# Reading an Interface: A Small Binder on a Basic, Greasy Chaperone Surface

Some protein surfaces ask for two things at once. This one offers phenylalanines, methionines and a valine that a binder can cover with nonpolar side chains, but it rings them with lysines and arginines, and a few acids sit among those. How should a small binder divide its surface between grease and charge?

The target is a Spy/CpxP family protein refolding chaperone from an unclassified Dysgonomonas. The binder is a 63-residue minibinder with three helices. Nothing here has been measured in a laboratory: a structure prediction model supplies the poses, and its score for the interface decides whether each change counts as a gain or a loss.

Target sequence: MKKYLLLLILVIATFSVNAQQRKHGKKFDYEKFKKERADFIIKEVGLTNQEAKVFMPLCEELMRKKFELNRDVRKQSRDLNKKVNKTDRDYETVIDLSIENKAKEAQLEKEYYKRFKKVLSPQKIYKYQRAEMKFMKRTVKKD

Starting binder: MSEEDEEDAEEIEEALELIEERNAGSPSAGKLAFFFMYFGSSDDPEARALLRELARRVLEEEA

This is the structural model for those sequences.
């Protein structure tokens, strides 16, 4: 449900930008962005067609699960941060949530690394991890 | 956690709230939402810096 809300927000935002072109008309094309990411990873890592067919759905699944984890923690932290008179217990709750989320994300990454090893060499898995950051750098600089 | 790290987290959260409140659809807003999904809990200083840069652009655009 909540991942669909974020995706819906992105889709609505692209349609809304057409109606609000007073902000200079630029809009975010999510589907084009997803394709650019996939193409970049395939090229940067050097995936064969067979490797990409199996690996790309796996890494996309990992990214989706990380999305769900991050959003859940953000919402709870945001609700607490808006409290006017926070207690020590309120702060403890935020700290505990943050630590637990980091542990869950690490466990998820370990799980998917085992699955990645069935498809890619360790060298290609290393290149994939770096490709995620390289893609982010590339796209932040484009504006 | 440094003061700079606390300020970075506050800017990113403020930008995300603006995206939700104003249904922002600019390239910076979309990129922040997308990369926050994947790097939001990252401790990597470079990832944090890139998220902060996107957040600053969103805040400037929506000001």
């Amino acid at each position: 449900m909540k991942k669909y809300l974020l995706l819906l927000i992105l889709v609505i935002a692209t349609f809304s930008v057409n109606a609000q072109q007073r902000k200079h008309g630029k809009k975010f094309d999510y589907e084009k962005f997803k394709k650019e990411r996939a193409d970049f990873i395939i090229k940067e890592v050097g995936l064969t067609n067979q490797e990409a067919k199996v690996f790309m759905p796996l890494c996309e699944e990992l990214m989706r699960k990380k999305f769900e984890l991050n959003r859940d923690v953000r919402k709870q932290s945001r609700d607490l941060n808006k409290k006017v008179n926070k207690t020590d217990r309120d702060y403890e709750t935020v700290i505990d949530l943050s630590i637990e989320n980091k542990a869950k994300e690490a466990q998820l990454e370990k799980e998917y690394y085992k699955r990645f090893k069935k498809v890619l060499s360790p060298q290609k898995i290393y290149k994939y991890q770096r490709a995620e950051m390289k893609f982010m750098k590339r796209t932040v600089k484009k504006d | 956690m440094s003061e700079e790290d606390e300020e970075d987290a506050e800017e990113i959260e403020e930008a995300l709230e603006l995206i939700e409140e104003r249904n922002a659809g600019s390239p910076s807003a979309g990129k922040l939402a997308f990369f926050f999904m994947y790097f939001g809990s990252s401790d990597d200083p470079e990832a944090r810096a890139l998220l902060r840069e996107l957040a600053r652009r969103v805040l400037e655009e929506e000001a």

The starting design is the first baseline. Helix 1 points acids at the target's arginines, with E13 salt-bridged to R74 and R78. Helix 2 carries the aromatic face, where F34 and F35 cover the target's F33 and M37 meets its F67. Helix 3 lays L50, L51 and L54 along the target's M136 and V140, while E46 pairs with K137. In what follows, every mutation is in the binder.

## Helix 2 over F33, M63 and F67

Round 1 tests P27E/F34A, at the start of helix 2 and in its aromatic face. It scores about level with the baseline, which stays as it was. P27 rests against the target's K26, and E27 does too, though it also comes near the acid D143. F34 touches the target's Y30, F33 and R37; A34 keeps only F33. The pose shifts, and the binder's K31 trades F33 for F28. That adjustment may offset the smaller side chain, but the two mutations can't be separated.

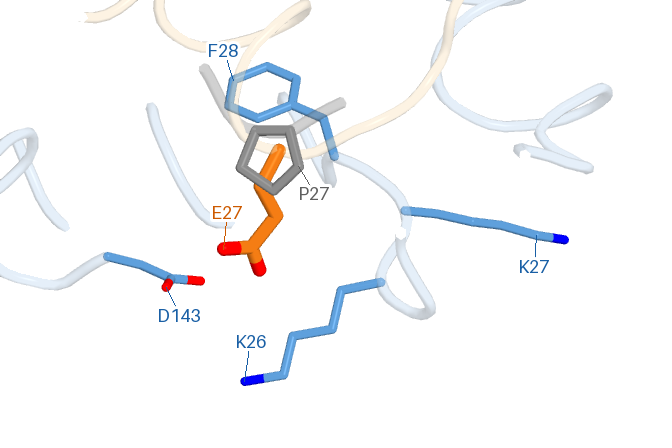
P27E in the binder, with the target's K26, K27, F28 and D143; old side chain gray, new one orange, target residues blue. Here and below, any dashes link polar atoms that lie close in one sampled model; some don't hold up in repeat predictions, and the text doesn't count them.

Round 2 combines N23G/F35K/Y38F/E46F, and the score falls far below the baseline, which is kept. F35 sits deep in the contact, against the target's F33, F135, M136 and T139. Y38 touches M63, E46 pairs with K137, and N23, in the loop, has no steady partner. The model can't place the variant reliably, so there are no new contacts to read. A likely contributor is F35K, which puts a charge among nonpolar side chains.

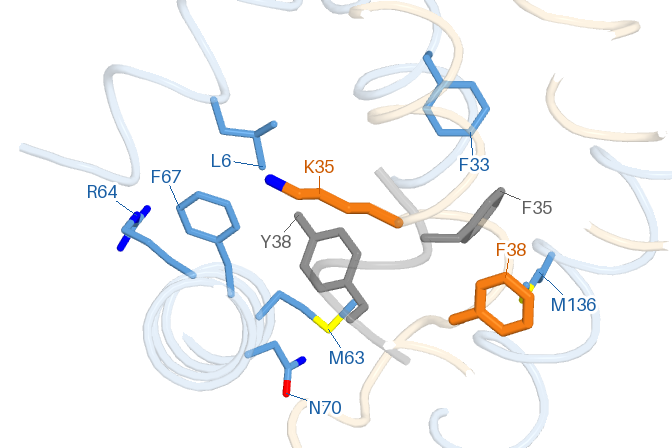
F35K and Y38F laid onto the earlier design's pose, near the target's F33, M63, F67 and M136.

Round 3 brings F36S/M37V, neighbors in helix 2, and computed binding is essentially unchanged; the baseline stays. F36 lies against the target's R74, whereas S36 has only a faint contact with N70. M37 touches F67, and the smaller V37 reaches M63, K66 and F67. The pose shifts again, with L16 now meeting R74 and F35 losing T139. Valine is still nonpolar, which probably helps it suit this patch.

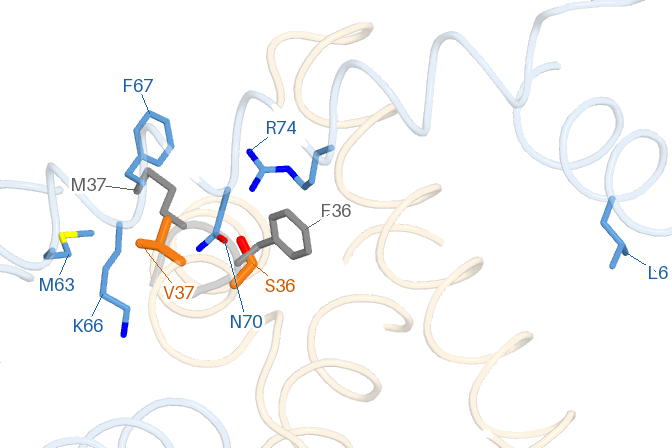
M37V and F36S in the binder, with the target's M63, K66, F67, N70 and R74.

## The end of helix 2 and the loops on either side

Round 4 pairs F39T, near the end of helix 2, with S41D in the loop that follows. It scores below the baseline, so neither is carried forward. F39 covers the target's E132 and M136; T39 has no steady contact. S41 hydrogen-bonds to N70 and E105, and D41 loses both, leaving a slight touch on S98. An acid facing the acidic E105 is plausibly unwelcome, though the loss of F39's ring could matter as much.

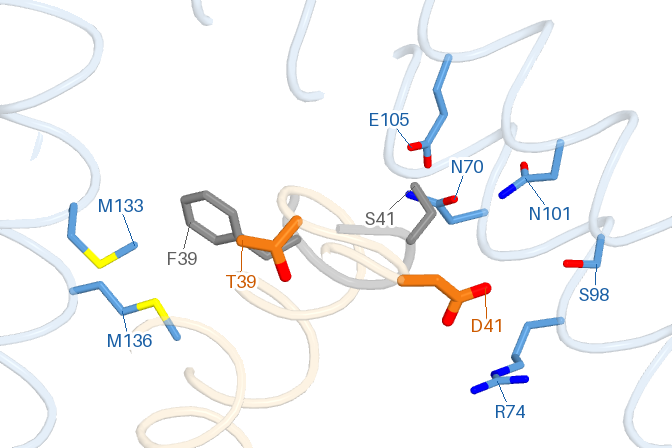
S41D and F39T in the binder, with the target's N70, S98, E105, M133 and M136.

Round 5 joins A24G, in the loop before helix 2, to M37W, and computed binding drops far below the baseline, which stands. A24 has no steady partner on the target, while M37 rests on F67. With the variant's placement uncertain, no replacement contacts can be described. Tryptophan's bulk may be too much for the space M37 occupies, but the glycine changed at the same time.

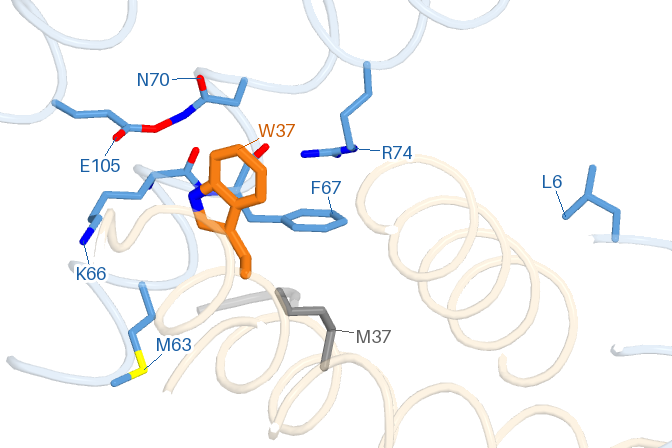
M37W in the binder, near the target's M63, K66, F67, N70 and R74.

## From helix 1 across to helix 3

Round 6 tries I19Q in helix 1 with G30I in helix 2, and it scores below the baseline, which remains. I19 has no steady target contact, and Q19 finds only a weak one with R74. G30 has a slight contact with F28 that I30 makes firmer. The pose shifts, F35 and Y38 pick up new partners, and E13 loses its salt bridges to the target's R74 and R78. Losing that charge pairing may outweigh the added nonpolar contact.

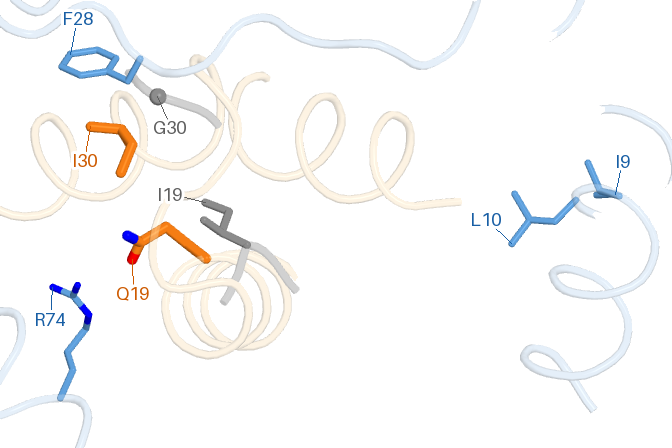
G30I and I19Q in the binder, with the target's I9, L10, F28 and R74.

Round 7 stacks A33R/Y38D/L54I/E62K, and the score lands far below the baseline, so all four are dropped. Y38 meets the target's M63 and L54 meets V140; A33 has no steady contact, and E62 only a slight one with K23. The variant has no dependable placement. A33R and E62K add positive charge against a strongly basic target, which is one plausible problem among several.

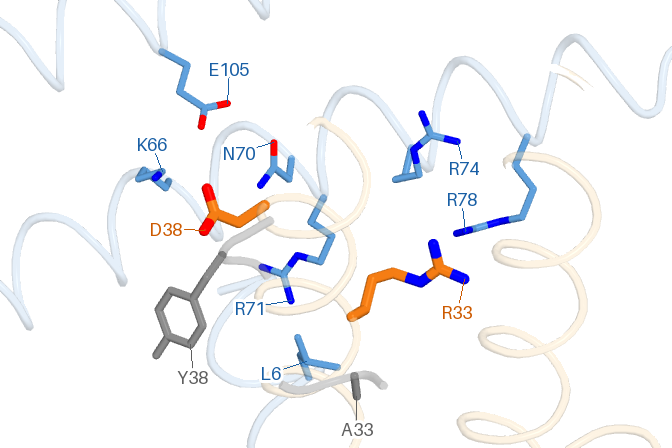
Y38D and A33R laid onto the earlier design's pose, near the target's K66, N70, R71, R74 and R78.

Round 8 changes all three helical regions' surroundings with E13Q/S26Y/E46W/E53L, and computed binding goes far down; the baseline holds. E13 bridges the target's R74 and R78, E46 bridges K137, E53 lies against V140, and S26 grazes K26 and F28. The new pose is too uncertain to interpret. Three acids vanish at once, and a basic target probably misses them.

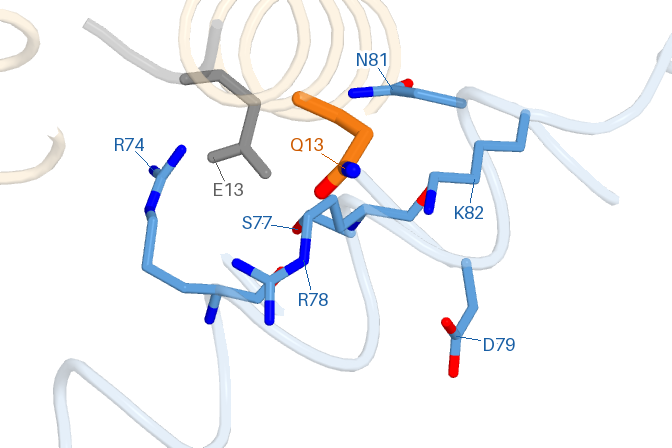
E13Q laid onto the earlier design's pose, near the target's R74, R78, D79 and K82.

Round 9 combines E13V/K31R/F35D/A47F, again far below the baseline, which is retained. E13 loses its charge, and F35 becomes an acid where the target presents F33, F135 and M136. K31, which contacts F33, T139 and D143, becomes arginine; A47, only lightly in contact with M133 and M136, becomes phenylalanine. The model gives no trustworthy pose. A charge at position 35 is again a reasonable suspect, but not an isolated one.

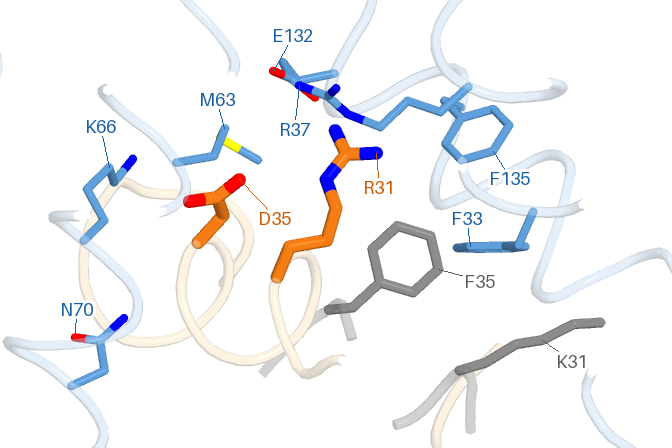
K31R and F35D laid onto the earlier design's pose, near the target's F33, R37, M63, E132 and F135.

Round 10 assembles S26I/K31T/F34L/R57V, and it too scores far below the baseline, which is unchanged. K31 touches F33 and reaches T139 and D143, F34 covers Y30, F33 and R37, and R57 in helix 3 hydrogen-bonds to the backbone of the target's V140. S26 has only light contacts. The variant's position is unreliable. Valine can't replace the hydrogen bond from arginine's side chain, which may be part of the loss.

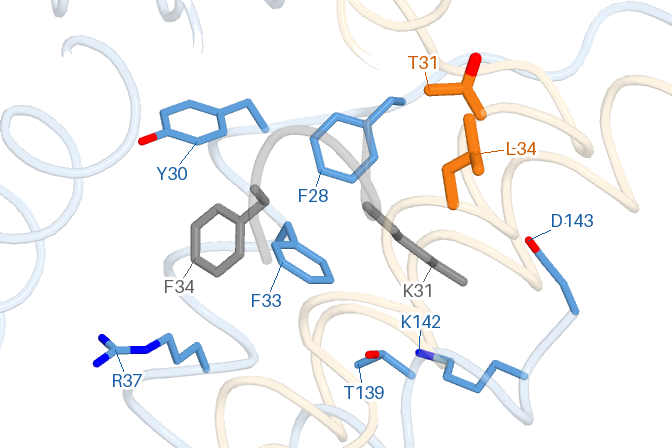
K31T and F34L laid onto the earlier design's pose, near the target's F28, Y30, F33, T139 and D143.

Round 11 takes I19A/E46Q/A47H/R57Q, and its score is below the baseline, which carries on. Q46 keeps M133 and hydrogen-bonds to K137, but the salt bridge is gone. H47 gains a firmer hold on M133, and Q57 still bonds to V140's backbone. Position 19 stays without a steady contact. The pose shifts, costing the backbone bond between G25 and F28 and the pairing of K31 with D143. Fewer charge pairs may explain the drop.

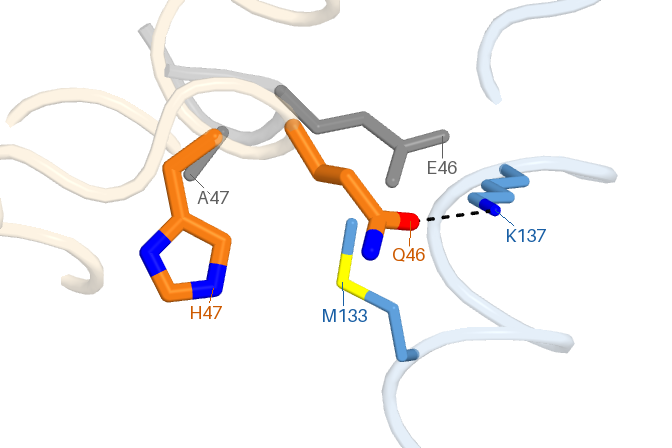
E46Q and A47H in the binder, with the target's M133 and K137.

## The loop before helix 2, and the helix behind it

Round 12 introduces G25E in the loop and Y38I in helix 2. It scores above the baseline, and both mutations are carried forward. G25 offers only a backbone hydrogen bond to the target's F28. E25 keeps it, and its side chain adds contacts with F15, S16 and K27. I38 holds M63 and also touches E132, though D43 loses its salt bridge to K102. An acid beside K27 suits the charge there, but the credit is shared with Y38I.

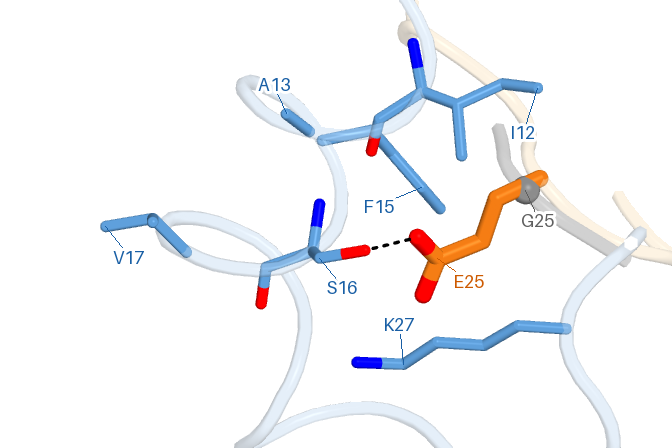
G25E in the binder, with the target's F15, S16, V17 and K27.

Round 13 puts two phenylalanines into helix 2, A33F/M37F, and computed binding goes down, so the baseline from round 12 stays. F33 turns a position without steady contact into one touching the target's Y4 and F67. F37 keeps F67, gives up M63 and gains N70. Elsewhere, E17 loses its salt bridge to K82 and E53 its contact with V140. More aromatic contact doesn't pay here, perhaps because the added bulk disturbs other contacts.

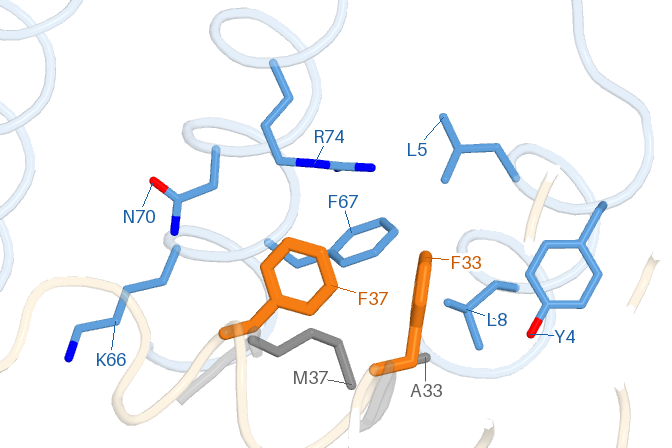
M37F and A33F in the binder, with the target's Y4, K66, F67, N70 and R74.

Round 14 tests E25A/R57H, and the score slips below the baseline, which is kept. A25 retains the backbone bond to F28 but loses every side-chain contact with the target's F15, S16 and K27. H57 gives up the hydrogen bond to V140's backbone and only brushes D143. Both positions lose polar contacts, so either could account for the fall.

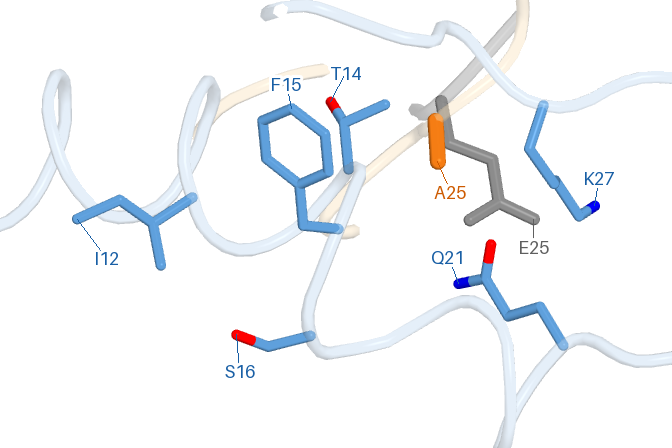
E25A in the binder, with the target's F15, S16, Q21 and K27.

## Helices 2 and 3 around M136, and the polar edge

Round 15 makes F35Y in helix 2 and L50F in helix 3, and it scores below the baseline; neither is adopted. Y35 hydrogen-bonds to the target's T139 and keeps F33 and M136, but loses F135. F50 holds all of L50's partners and adds K141, while E53 lets go of V140. Tyrosine's hydroxyl may be a poor fit for so nonpolar a setting, yet the contacts alone don't settle the matter.

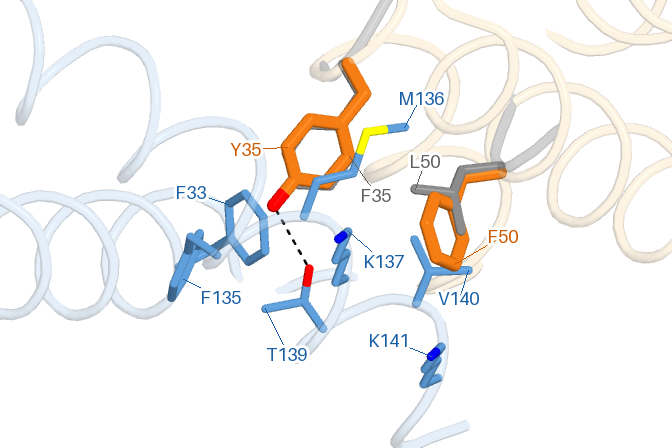
F35Y and L50F in the binder, with the target's F33, F135, M136, T139 and V140.

Round 16 gathers E17D/P27E/K31Y/S41N, and computed binding rises above the baseline. All four are carried forward. D17 pairs with the target's R74 and R78, where E17 had paired with K82. E27 still meets K26 and adds a backbone-to-backbone hydrogen bond. Y31 replaces a hydrogen bond to T139's backbone with contacts on F28, F33 and T139. N41 bonds to N70, N101 and E105, where S41 reached only E105. An aromatic ring beside F28 and F33 makes chemical sense, but no single mutation can claim the gain.

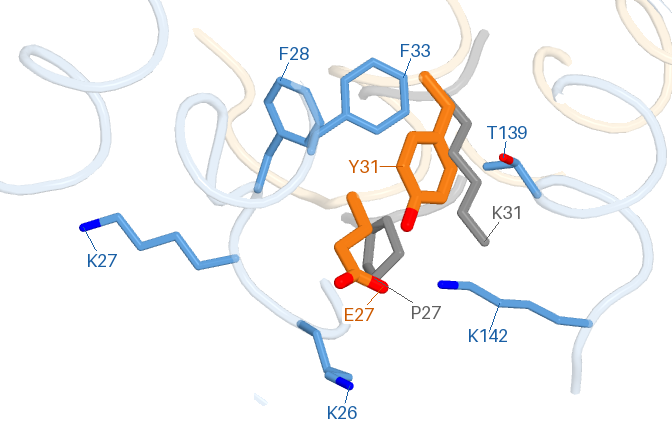
K31Y and P27E in the binder, with the target's K26, K27, F28, F33 and T139.

## The basic rim and the F67 patch

Round 17 tests E20Y/E25R/F39A/E62H, and the score drops below the new baseline, which stays. Y20 touches the target's F67, R71 and R74 but loses E20's salt bridge to R74. R25 keeps only the backbone bond to F28, losing K27. A39 gives up E132, and position 62 has no steady contact either way. Two acids facing basic residues disappear, and R25 sets like charge near K27, a plausible cost.

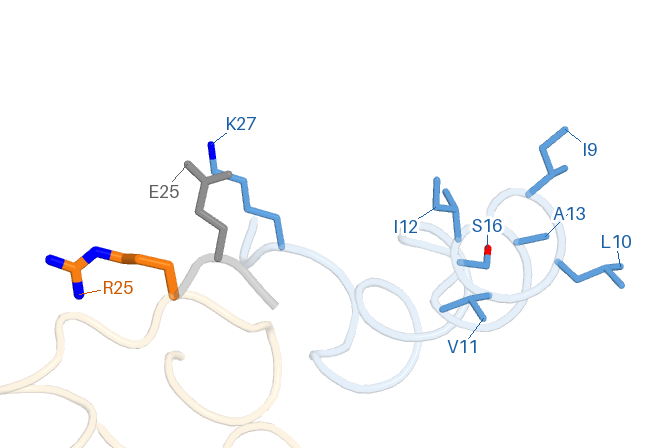
E25R in the binder, with the target's I12, A13, S16 and K27.

Round 18 pairs M37F with L50Y, and it scores below the baseline, so neither stays. F37 holds F67, adds N70 and R71, and makes a backbone hydrogen bond to N70. Y50 gains M133 but loses K141, and E46 loses its salt bridge to K137. That lost pairing may offset the new contacts, though the contact list as a whole doesn't clearly predict a loss.

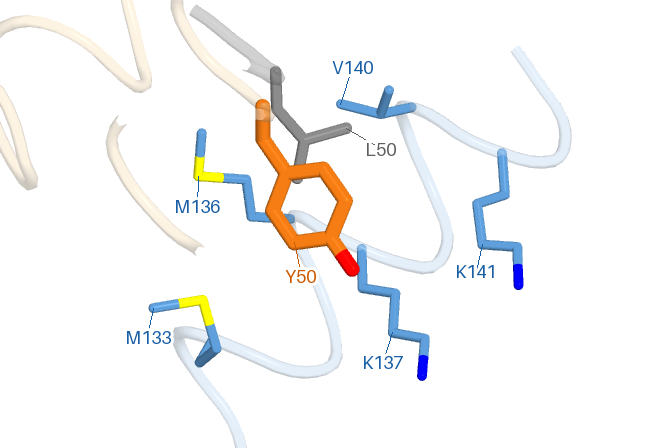
L50Y in the binder, with the target's M133, M136, K137, V140 and K141.

Round 19 returns to A33F/M37F, now on the round 16 baseline, and computed binding again goes down. F33 meets the target's F67, and F37 reaches F67, N70, R71 and R74. D17 gains K82 and R57 gains contact with V140. Nothing in the listed contacts explains the lower score; strain from fitting two larger side chains is only a guess.

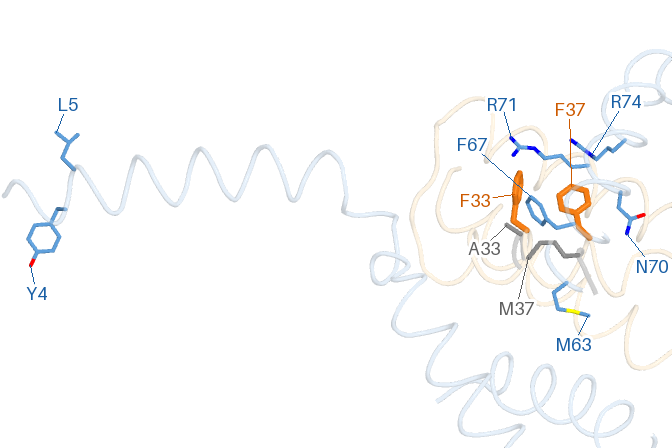
M37F and A33F in the binder, with the target's Y4, M63, F67, N70 and R74.

The best design overall is therefore the round 16 baseline, which carries E17D/G25E/P27E/K31Y/Y38I/S41N and scores above the start.

Best design: MSEEDEEDAEEIEEALDLIEERNAESESAGYLAFFFMIFGNSDDPEARALLRELARRVLEEEA

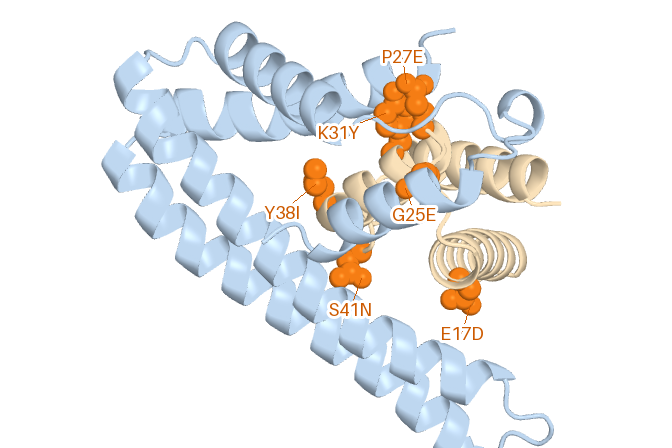
The whole complex, target pale blue and binder pale orange, with the side chains that differ from the start as orange spheres.

## What this target wants from a binder

The predictions favor a nonpolar core with acids around it. At the center, F35 covers the target's F33, F135 and M136; lysine, aspartate and tyrosine there all come with lower scores, always in company with other mutations. L50 suits M136 and V140 as leucine, since both aromatic replacements sit in losing rounds. M37 seems to want a modest nonpolar side chain on F67: valine appears in a level round, phenylalanine and tryptophan only in losing ones. Isoleucine at 38 and tyrosine at 31 belong to the best design, but each arrived with partners.

Around that core, the predictions favor acids opposite the target's basic residues: E13, D17 and E20 near R74 and R78, E25 near K27, and E46 near K137. Replacing E13, E20, E25 or E46 coincides with a loss every time, though never in isolation. R57 is the useful exception, a basic residue whose side chain bonds to V140's backbone; each substitute tried there comes with a lower score. Near E105, a neutral hydrogen-bonding side chain such as N41 looks safer than an acid.

What to avoid, as far as these predictions go, is charge in the F35 core, positive charge beside K27, and extra bulk at positions 33 and 37. The broader lesson is that new contacts don't guarantee a better score: several losing rounds gain contacts, and what matters is also what the rest of the interface gives up.